# Designing a minibinder for Hydrophobic surface binding protein A

The target is Hydrophobic surface binding protein A from Aureobasidium.

Target sequence: MRLLSTISTLLLSVSTVISASVDDVVNDITVLDQDVQDLTSMVRGYQGGLIAQGPLLLQLTKVHIATRKGGYDASTLPTTPLSESDALRLIEHVNTTLAVDNPIAVDVLKSKKALFDASGTDPFIKAGLQILLDDHLYFSNEVLERTPQDLIAEANQVVDVISNALQGGIAAFS

Starting binder sequence: MKKKRDDDDFIDISDIKFDEDDTAETIYEKFKRNLDEQEKNAGPPDNPALRAAYELLEAFKELIDKQ

Folding the sequences together gives this model.
């Protein structure tokens, strides 16, 4: 089990926090999706070796940062759930971006398994995927808390595509 | 118009640059220096994004130590 189970008490008192909009969260998903696509491009070019793991460390950290930002922005939205149209807009955007591109990124990582095996770097890839899964679940939970009840099943289907891809990657690199 | 979110609210790694002379150890040191500076200079005392970034960096360090 990962050491990161829950977030400790947040100490953001007295600060002026500008609430995000649904447009901001849509943009966060777009930026995150670009970072996922950039990870895919980098892995397609990976030729093996430990030093080339440095750029992977950087890109995995970029995906991590973008996912945390999306989750934070979603957390500032009201919990009197989003309108049907706003929730569908988020679900459809994830479905056409992250739900397509996360499985591709994981598939490309798996296609390079022999190179990661040869360099002994599978534990690092697994650690990265676990952090990205934890971030995805955080972002998804914040959105689900704001999703109208009649759309929860549809939202969970899209979330599960991404969760299952990341979990499959973790298993492949275990 | 929505104010652009400050990208360093959690962490900012844009300053990390790798050279052709880098080894795995110097890559680790550059990354660690960046995170240590951010931990020291800004951010909340308990920053989950920073904590996870350190965990990933330590996973990279373990690769180095096994070589």
């Amino acid at each position: 089990m990962r050491l990161l189970s829950t977030i400790s008490t947040l100490l953001l008192s007295v600060s002026t926090v500008i609430s995000a909009s649904v447009d901001d969260v849509v943009n966060d998903i777009t930026v995150l999706d670009q970072d996922v696509q950039d990870l895919t491009s980098m892995v397609r070019g990976y030729q093996g070796g430990l030093i080339a793991q440095g750029p992977l460390l950087l890109q995995l950290t970029k995906v991590h940062i973008a996912t945390r930002k999306g989750g934070y922005d979603a957390s500032t939205l009201p919990t009197t759930p989003l309108s049907e149209s706003d929730a569908l807009r988020l679900i459809e955007h994830v479905n056409t971006t992250l739900a397509v591109d996360n499985p591709i990124a994981v598939d490309v990582l798996k296609s390079k398994k022999a190179l990661f095996d040869a360099s002994g770097t599978d534990p690092f890839i697994k650690a990265g995927l676990q952090i990205l899964l934890d971030d995805h679940l955080y972002f998804s939970n914040e959105v689900l808390e704001r999703t109208p009840q009649d759309l929860i099943a549809e939202a969970n289907q899209v979330v599960d595509v991404i969760s299952n891809a990341l979990q499959g990657g973790i298993a492949a690199f275990s | 118009m929505k104010k652009k979110r400050d990208d360093d609210d959690f962490i900012d790694i844009s300053d990390i640059k790798f050279d052709e002379d880098d080894t795995a150890e110097t890559i680790y040191e550059k990354f660690k220096r960046n995170l240590d500076e951010q931990e020291k200079n800004a951010g909340p005392p308990d920053n989950p994004a920073l904590r996870a970034a350190y965990e990933l960096l330590e996973a990279f360090k373990e690769l180095i130590d096994k070589q």

All structures and outcomes here are a model's predictions, unverified by measurement.

## The start of helix 2

The first candidate makes the replacement D46N in the binder's second helix, where Asp46 has no lasting contact with the target. Does this raise, lower or preserve binding?

It is predicted to preserve it. Asn46 makes no steady contact either, which probably explains why the charge matters little. The starting design remains the incumbent, the best so far and the basis for the next candidate.

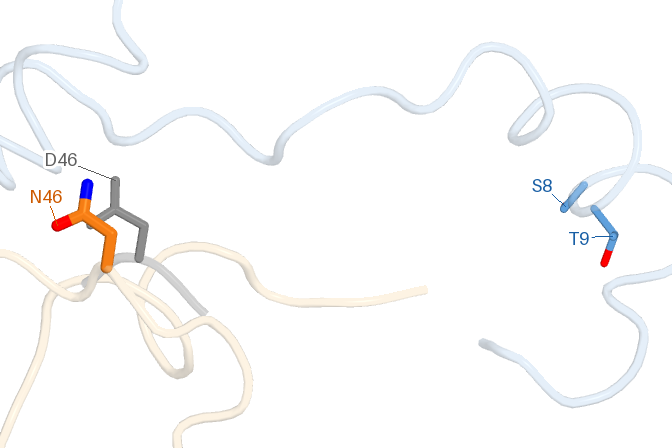
D46N with target Ser8 and Thr9, showing the old side chain in gray, the new one in orange and target residues in blue. Each close-up shows one of several predicted models, with close polar atoms joined by dashes; only those that persist from model to model count as bonds in the text.

Binder Ala49 makes a backbone hydrogen bond to target His64 and rests against target Arg68. What does A49W do to the interaction?

It loosens the modelled interaction greatly, and Ala49 stays. Trp49 keeps both contacts, but the binder shifts on the target, suggesting that the bulky indole does not fit the original arrangement.

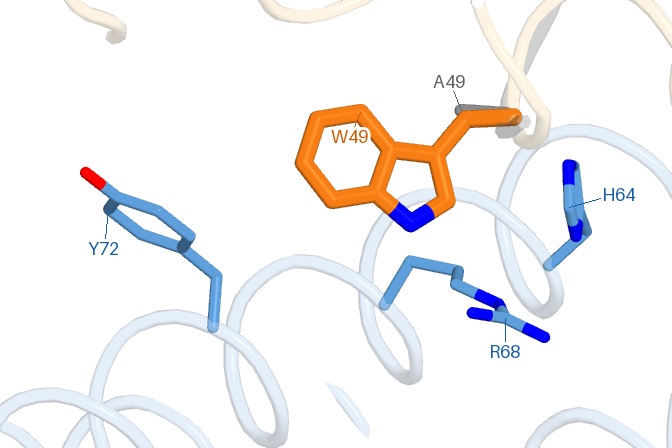
A49W with target His64, Arg68 and Tyr72.

## The surface around target Leu50, Gly54 and Phe124

Near the other end of helix 2, binder Ile64 only grazes target Leu50. Does the I64L variant bind more tightly than the incumbent?

No, it is expected to bind about as tightly, and it is not kept. Leu64 settles against target Leu50, while binder Phe18 loses contact with target Pro55. The gain and loss may cancel.

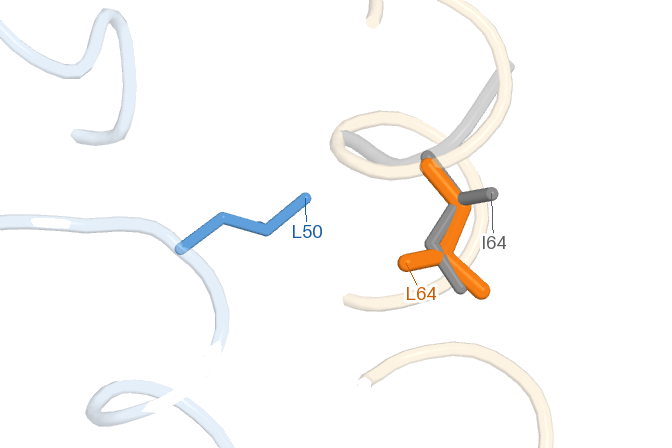
I64L with target Leu50.

Phe18, in a binder loop, lies over target Gly54 and Pro55. Does adding a hydroxyl through F18Y raise, lower or preserve binding?

Predicted binding is preserved, so the incumbent stands. Tyr18 keeps target Pro55 but leaves Gly54, and binder Ile13 parts from target Leu58. A similar ring apparently serves well enough despite those losses.

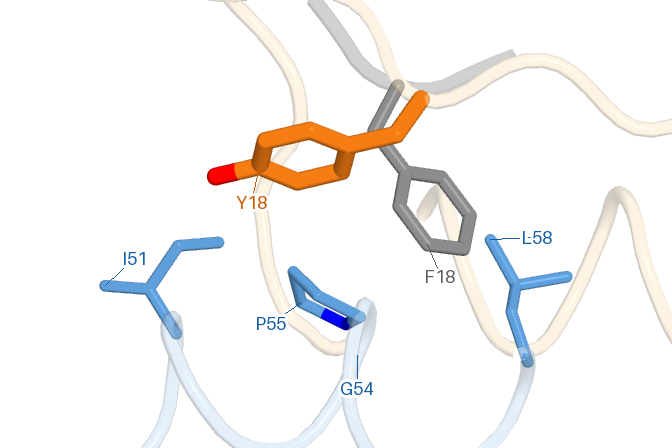
F18Y with target Ile51, Gly54, Pro55 and Leu58.

From helix 2, binder Phe60 reaches target Gln53, Gly54, Leu57 and Phe124. How does F60H affect the interaction?

It loosens the computed interaction, and Phe60 is retained. His60 still meets target Leu57 and Phe124 but gives up Gln53 and Gly54. Glycine leaves room on a helix surface for a neighbouring ring, and the smaller, more polar histidine probably covers that space less well.

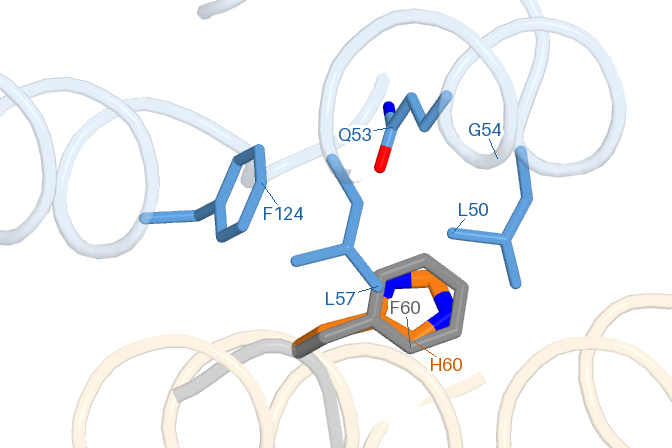
F60H with target Leu50, Gln53, Gly54, Leu57 and Phe124.

Also in helix 2, binder Leu57 brushes the target's own Leu57, and binder Ala59 sits against target Phe124. Does a candidate with both L57I and A59M bind more tightly than the incumbent?

No, it is predicted to bind less tightly, and both replacements are dropped. Binder Ile57 now presses on target Leu57, and Met59 spans target Pro123, Phe124 and Ala127. Nearby, binder Phe60 trades target Gly54 for Leu50, binder Leu56 loses target Leu60, and binder Leu63 loses target Leu50. The new packing may come at its neighbours' expense, though neither replacement can be blamed alone.

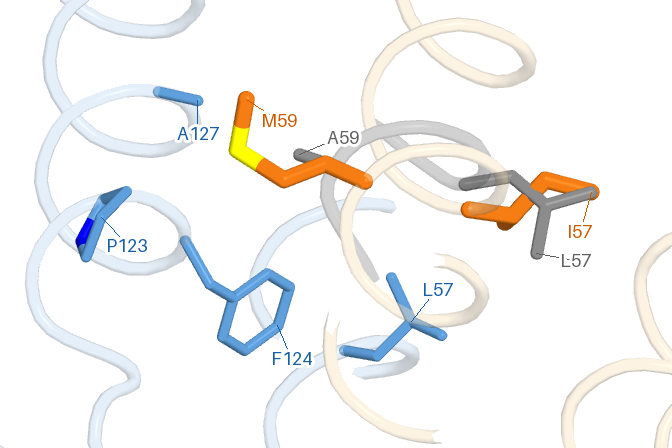
L57I and A59M with target Leu57, Pro123, Phe124 and Ala127.

The binder ends in Gln67, which leans on target Leu50. Does Q67L raise, lower or preserve binding?

It lowers predicted binding, so Gln67 stays. Although leucine seems a natural partner for another leucine, Leu67 finds no stable contact. Perhaps the longer, more flexible glutamine reaches a surface that the branched side chain cannot.

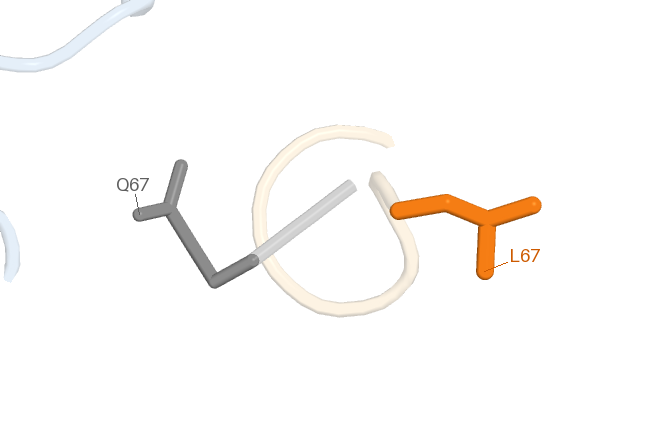
Q67L, with the old binder laid onto the new pose and no target residue close enough to draw.

## Beside target His64 and Arg68

At the start of helix 2, binder Pro45 has no steady partner, while Ala49 engages target His64 and Arg68. What do P45Q and A49S together do to the interaction?

They tighten it in the model, and this candidate becomes the incumbent. Gln45 makes no lasting contact here. Ser49 keeps the backbone bond to target His64 and now hydrogen-bonds to Arg68. A small hydroxyl plausibly suits this polar spot where tryptophan does not, but the gain belongs to the pair, since neither replacement is tried alone.

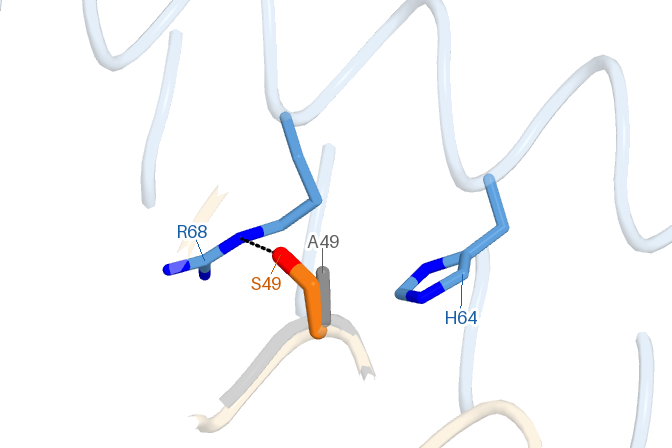
A49S with target His64 and Arg68.

## The flanks of the hydrophobic patch

In this incumbent, binder Phe18 touches target Gly54, Pro55 and Leu58, and binder Leu63, in helix 2, touches target Leu50, Gln53, Thr121 and Phe124. Does a variant with F18W and L63F bind more tightly?

No, it is predicted to bind far less tightly and is set aside. Trp18 loses target Gly54, while Phe63 gains target Ser119 but loses Gln53 and Phe124. Binder Leu56 also separates from target Leu60 and Ile131. The added bulk may prop the surfaces apart, though each ring's share is unknown.

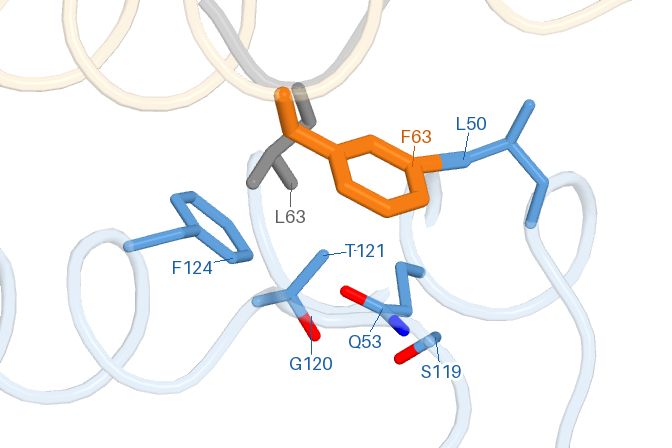
L63F with target Leu50, Gln53, Ser119, Gly120, Thr121 and Phe124.

## The N-terminal loop and target Tyr72

Binder Asp9, in the N-terminal loop, makes only glancing contact with target Tyr72. Does D9F raise, lower or preserve binding?

It preserves computed binding and is not adopted. Phe9 lies against target Arg68, Tyr72 and Tyr138, and binder Ser49 gains a hydrogen bond to target His64. These contacts do not explain the lack of improvement.

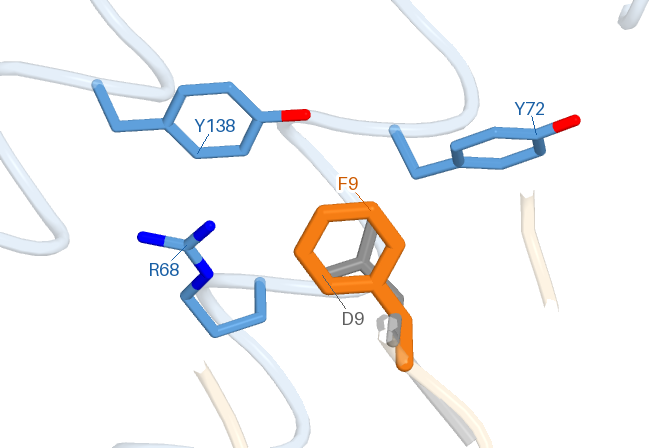
D9F with target Arg68, Tyr72 and Tyr138.

In the same loop, binder Asp6 rests on target Tyr72, the ring that Asp9 skims. What does combining D6P with D9F do to the interaction?

Nothing notable happens: the predicted interaction holds, as does the incumbent. Neither Pro6 nor Phe9 touches the target steadily, which suggests that this stretch can rearrange at little cost.

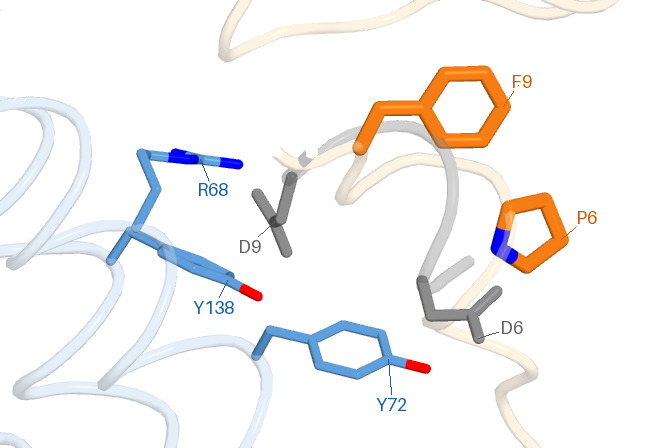
D6P and D9F with target Arg68, Tyr72 and Tyr138.

Between those positions, binder Asp7 has no consistent contact with the target. Does the D7G variant bind more tightly than the incumbent?

No, about as tightly in the model, so Asp7 remains. Gly7 is likewise unengaged, and removing the side chain probably sacrifices little.

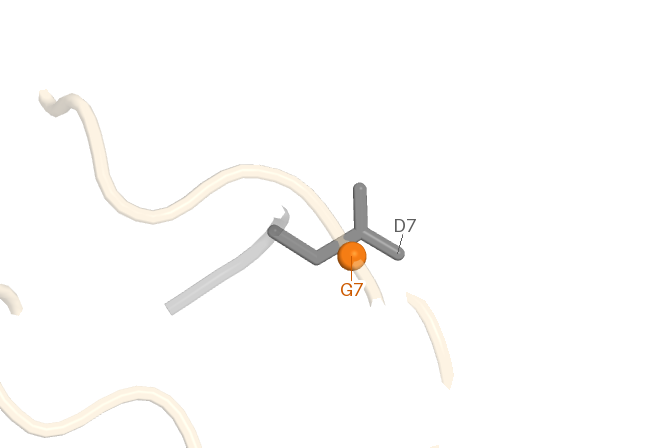
D7G, with no target residue near enough to be shown.

## Along the target helix from Gln53 to Arg68

Binder Ile13 extends from its loop to target Leu58, Thr61 and Ile65, while binder Phe60 covers target Gln53, Gly54, Leu57 and Phe124. Do I13L and F60V together raise, lower or preserve binding?

They lower predicted binding sharply, and neither is kept. The binder can no longer be placed reliably, so its new contacts are unknown. Losing the phenyl ring is a plausible cause, in line with F60H, but reshaping position 13 may also contribute.

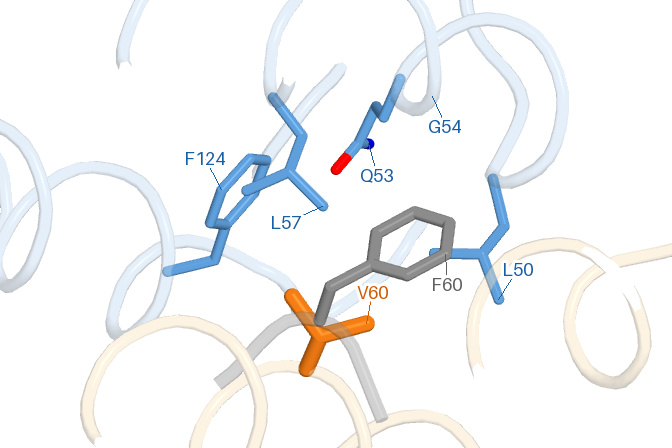
F60V with target Leu50, Gln53, Gly54, Leu57 and Phe124.

Early in helix 2, binder Pro48 scarcely reaches target Arg68. What does P48D do to the interaction?

It tightens the predicted interaction and joins P45Q and A49S in a new incumbent. Asp48 forms a salt bridge with target Arg68, the likely source of the gain. The binder's N-terminus may help too: Lys2 now lies on target Tyr72, Lys3 makes a backbone hydrogen bond to that residue, and Lys4 pairs backbone to backbone with target Ile18.

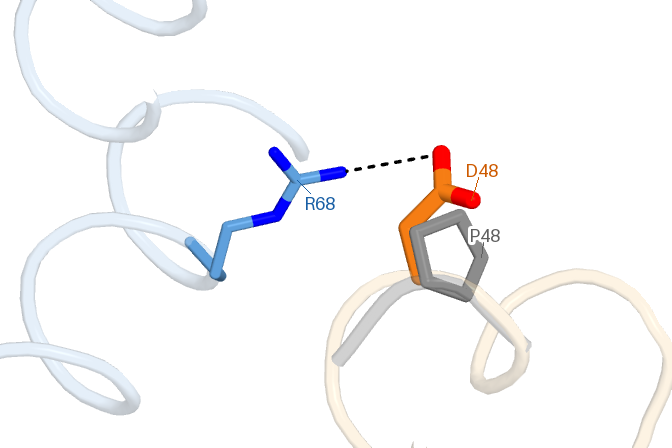
P48D with target Arg68.

## The rim at target Leu50

Binder Ile64, in helix 2, still just brushes target Leu50. Does the I64V variant bind more tightly than the incumbent?

No, its expected binding is about the same, and Ile64 stays. Val64 touches target Leu50 just as lightly. With leucine also tolerated, this position seems too peripheral to distinguish similar aliphatic side chains.

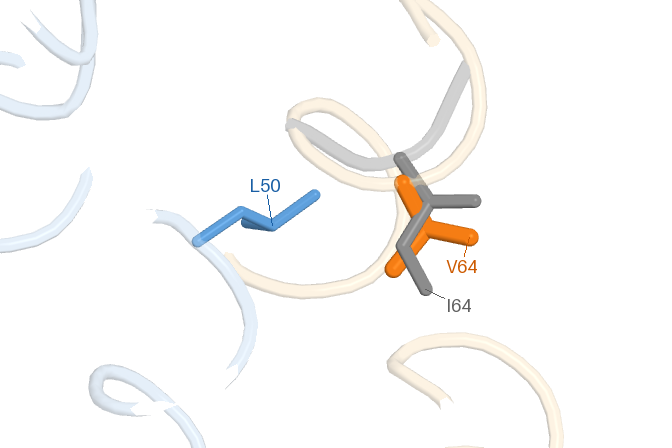
I64V with target Leu50.

## The whole interface

The best design carries P45Q, P48D and A49S. It is predicted to bind better than the starting design, and its interface is modelled with confidence.

Final binder sequence: MKKKRDDDDFIDISDIKFDEDDTAETIYEKFKRNLDEQEKNAGPQDNDSLRAAYELLEAFKELIDKQ

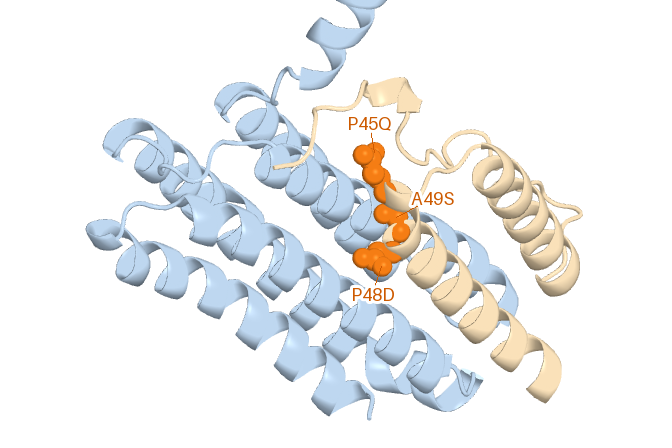
The final complex, with the target pale blue, the binder pale orange and side chains that differ from the start as orange spheres.

The predictions favor a closely fitted hydrophobic core. Binder Phe60 supplies a nonpolar ring over target Gly54, Leu57 and Phe124, flanked by the aliphatic binder residues Leu56 and Leu63. Binder Ile13, Phe18 and Phe31 extend the packing around target Leu58, with tyrosine tolerated at position 18. The roles of Leu56 and Phe31 are inferred from contacts alone.

Beside target His64 and Arg68, the predictions favor polar partners: an acidic side chain at binder position 48 and a small one at 49, with Ser49 supported only in combination with Gln45, which hydrogen-bonds to target Tyr72 in the final model. They also favor glutamine over leucine at binder position 67.

They argue against a bulky residue at binder position 49, a smaller or more polar one at 60, and the paired replacements F18W with L63F and L57I with A59M. On this target, extra hydrophobic contact alone brings no predicted gain, whereas keeping the core intact and matching the charge at its edge does.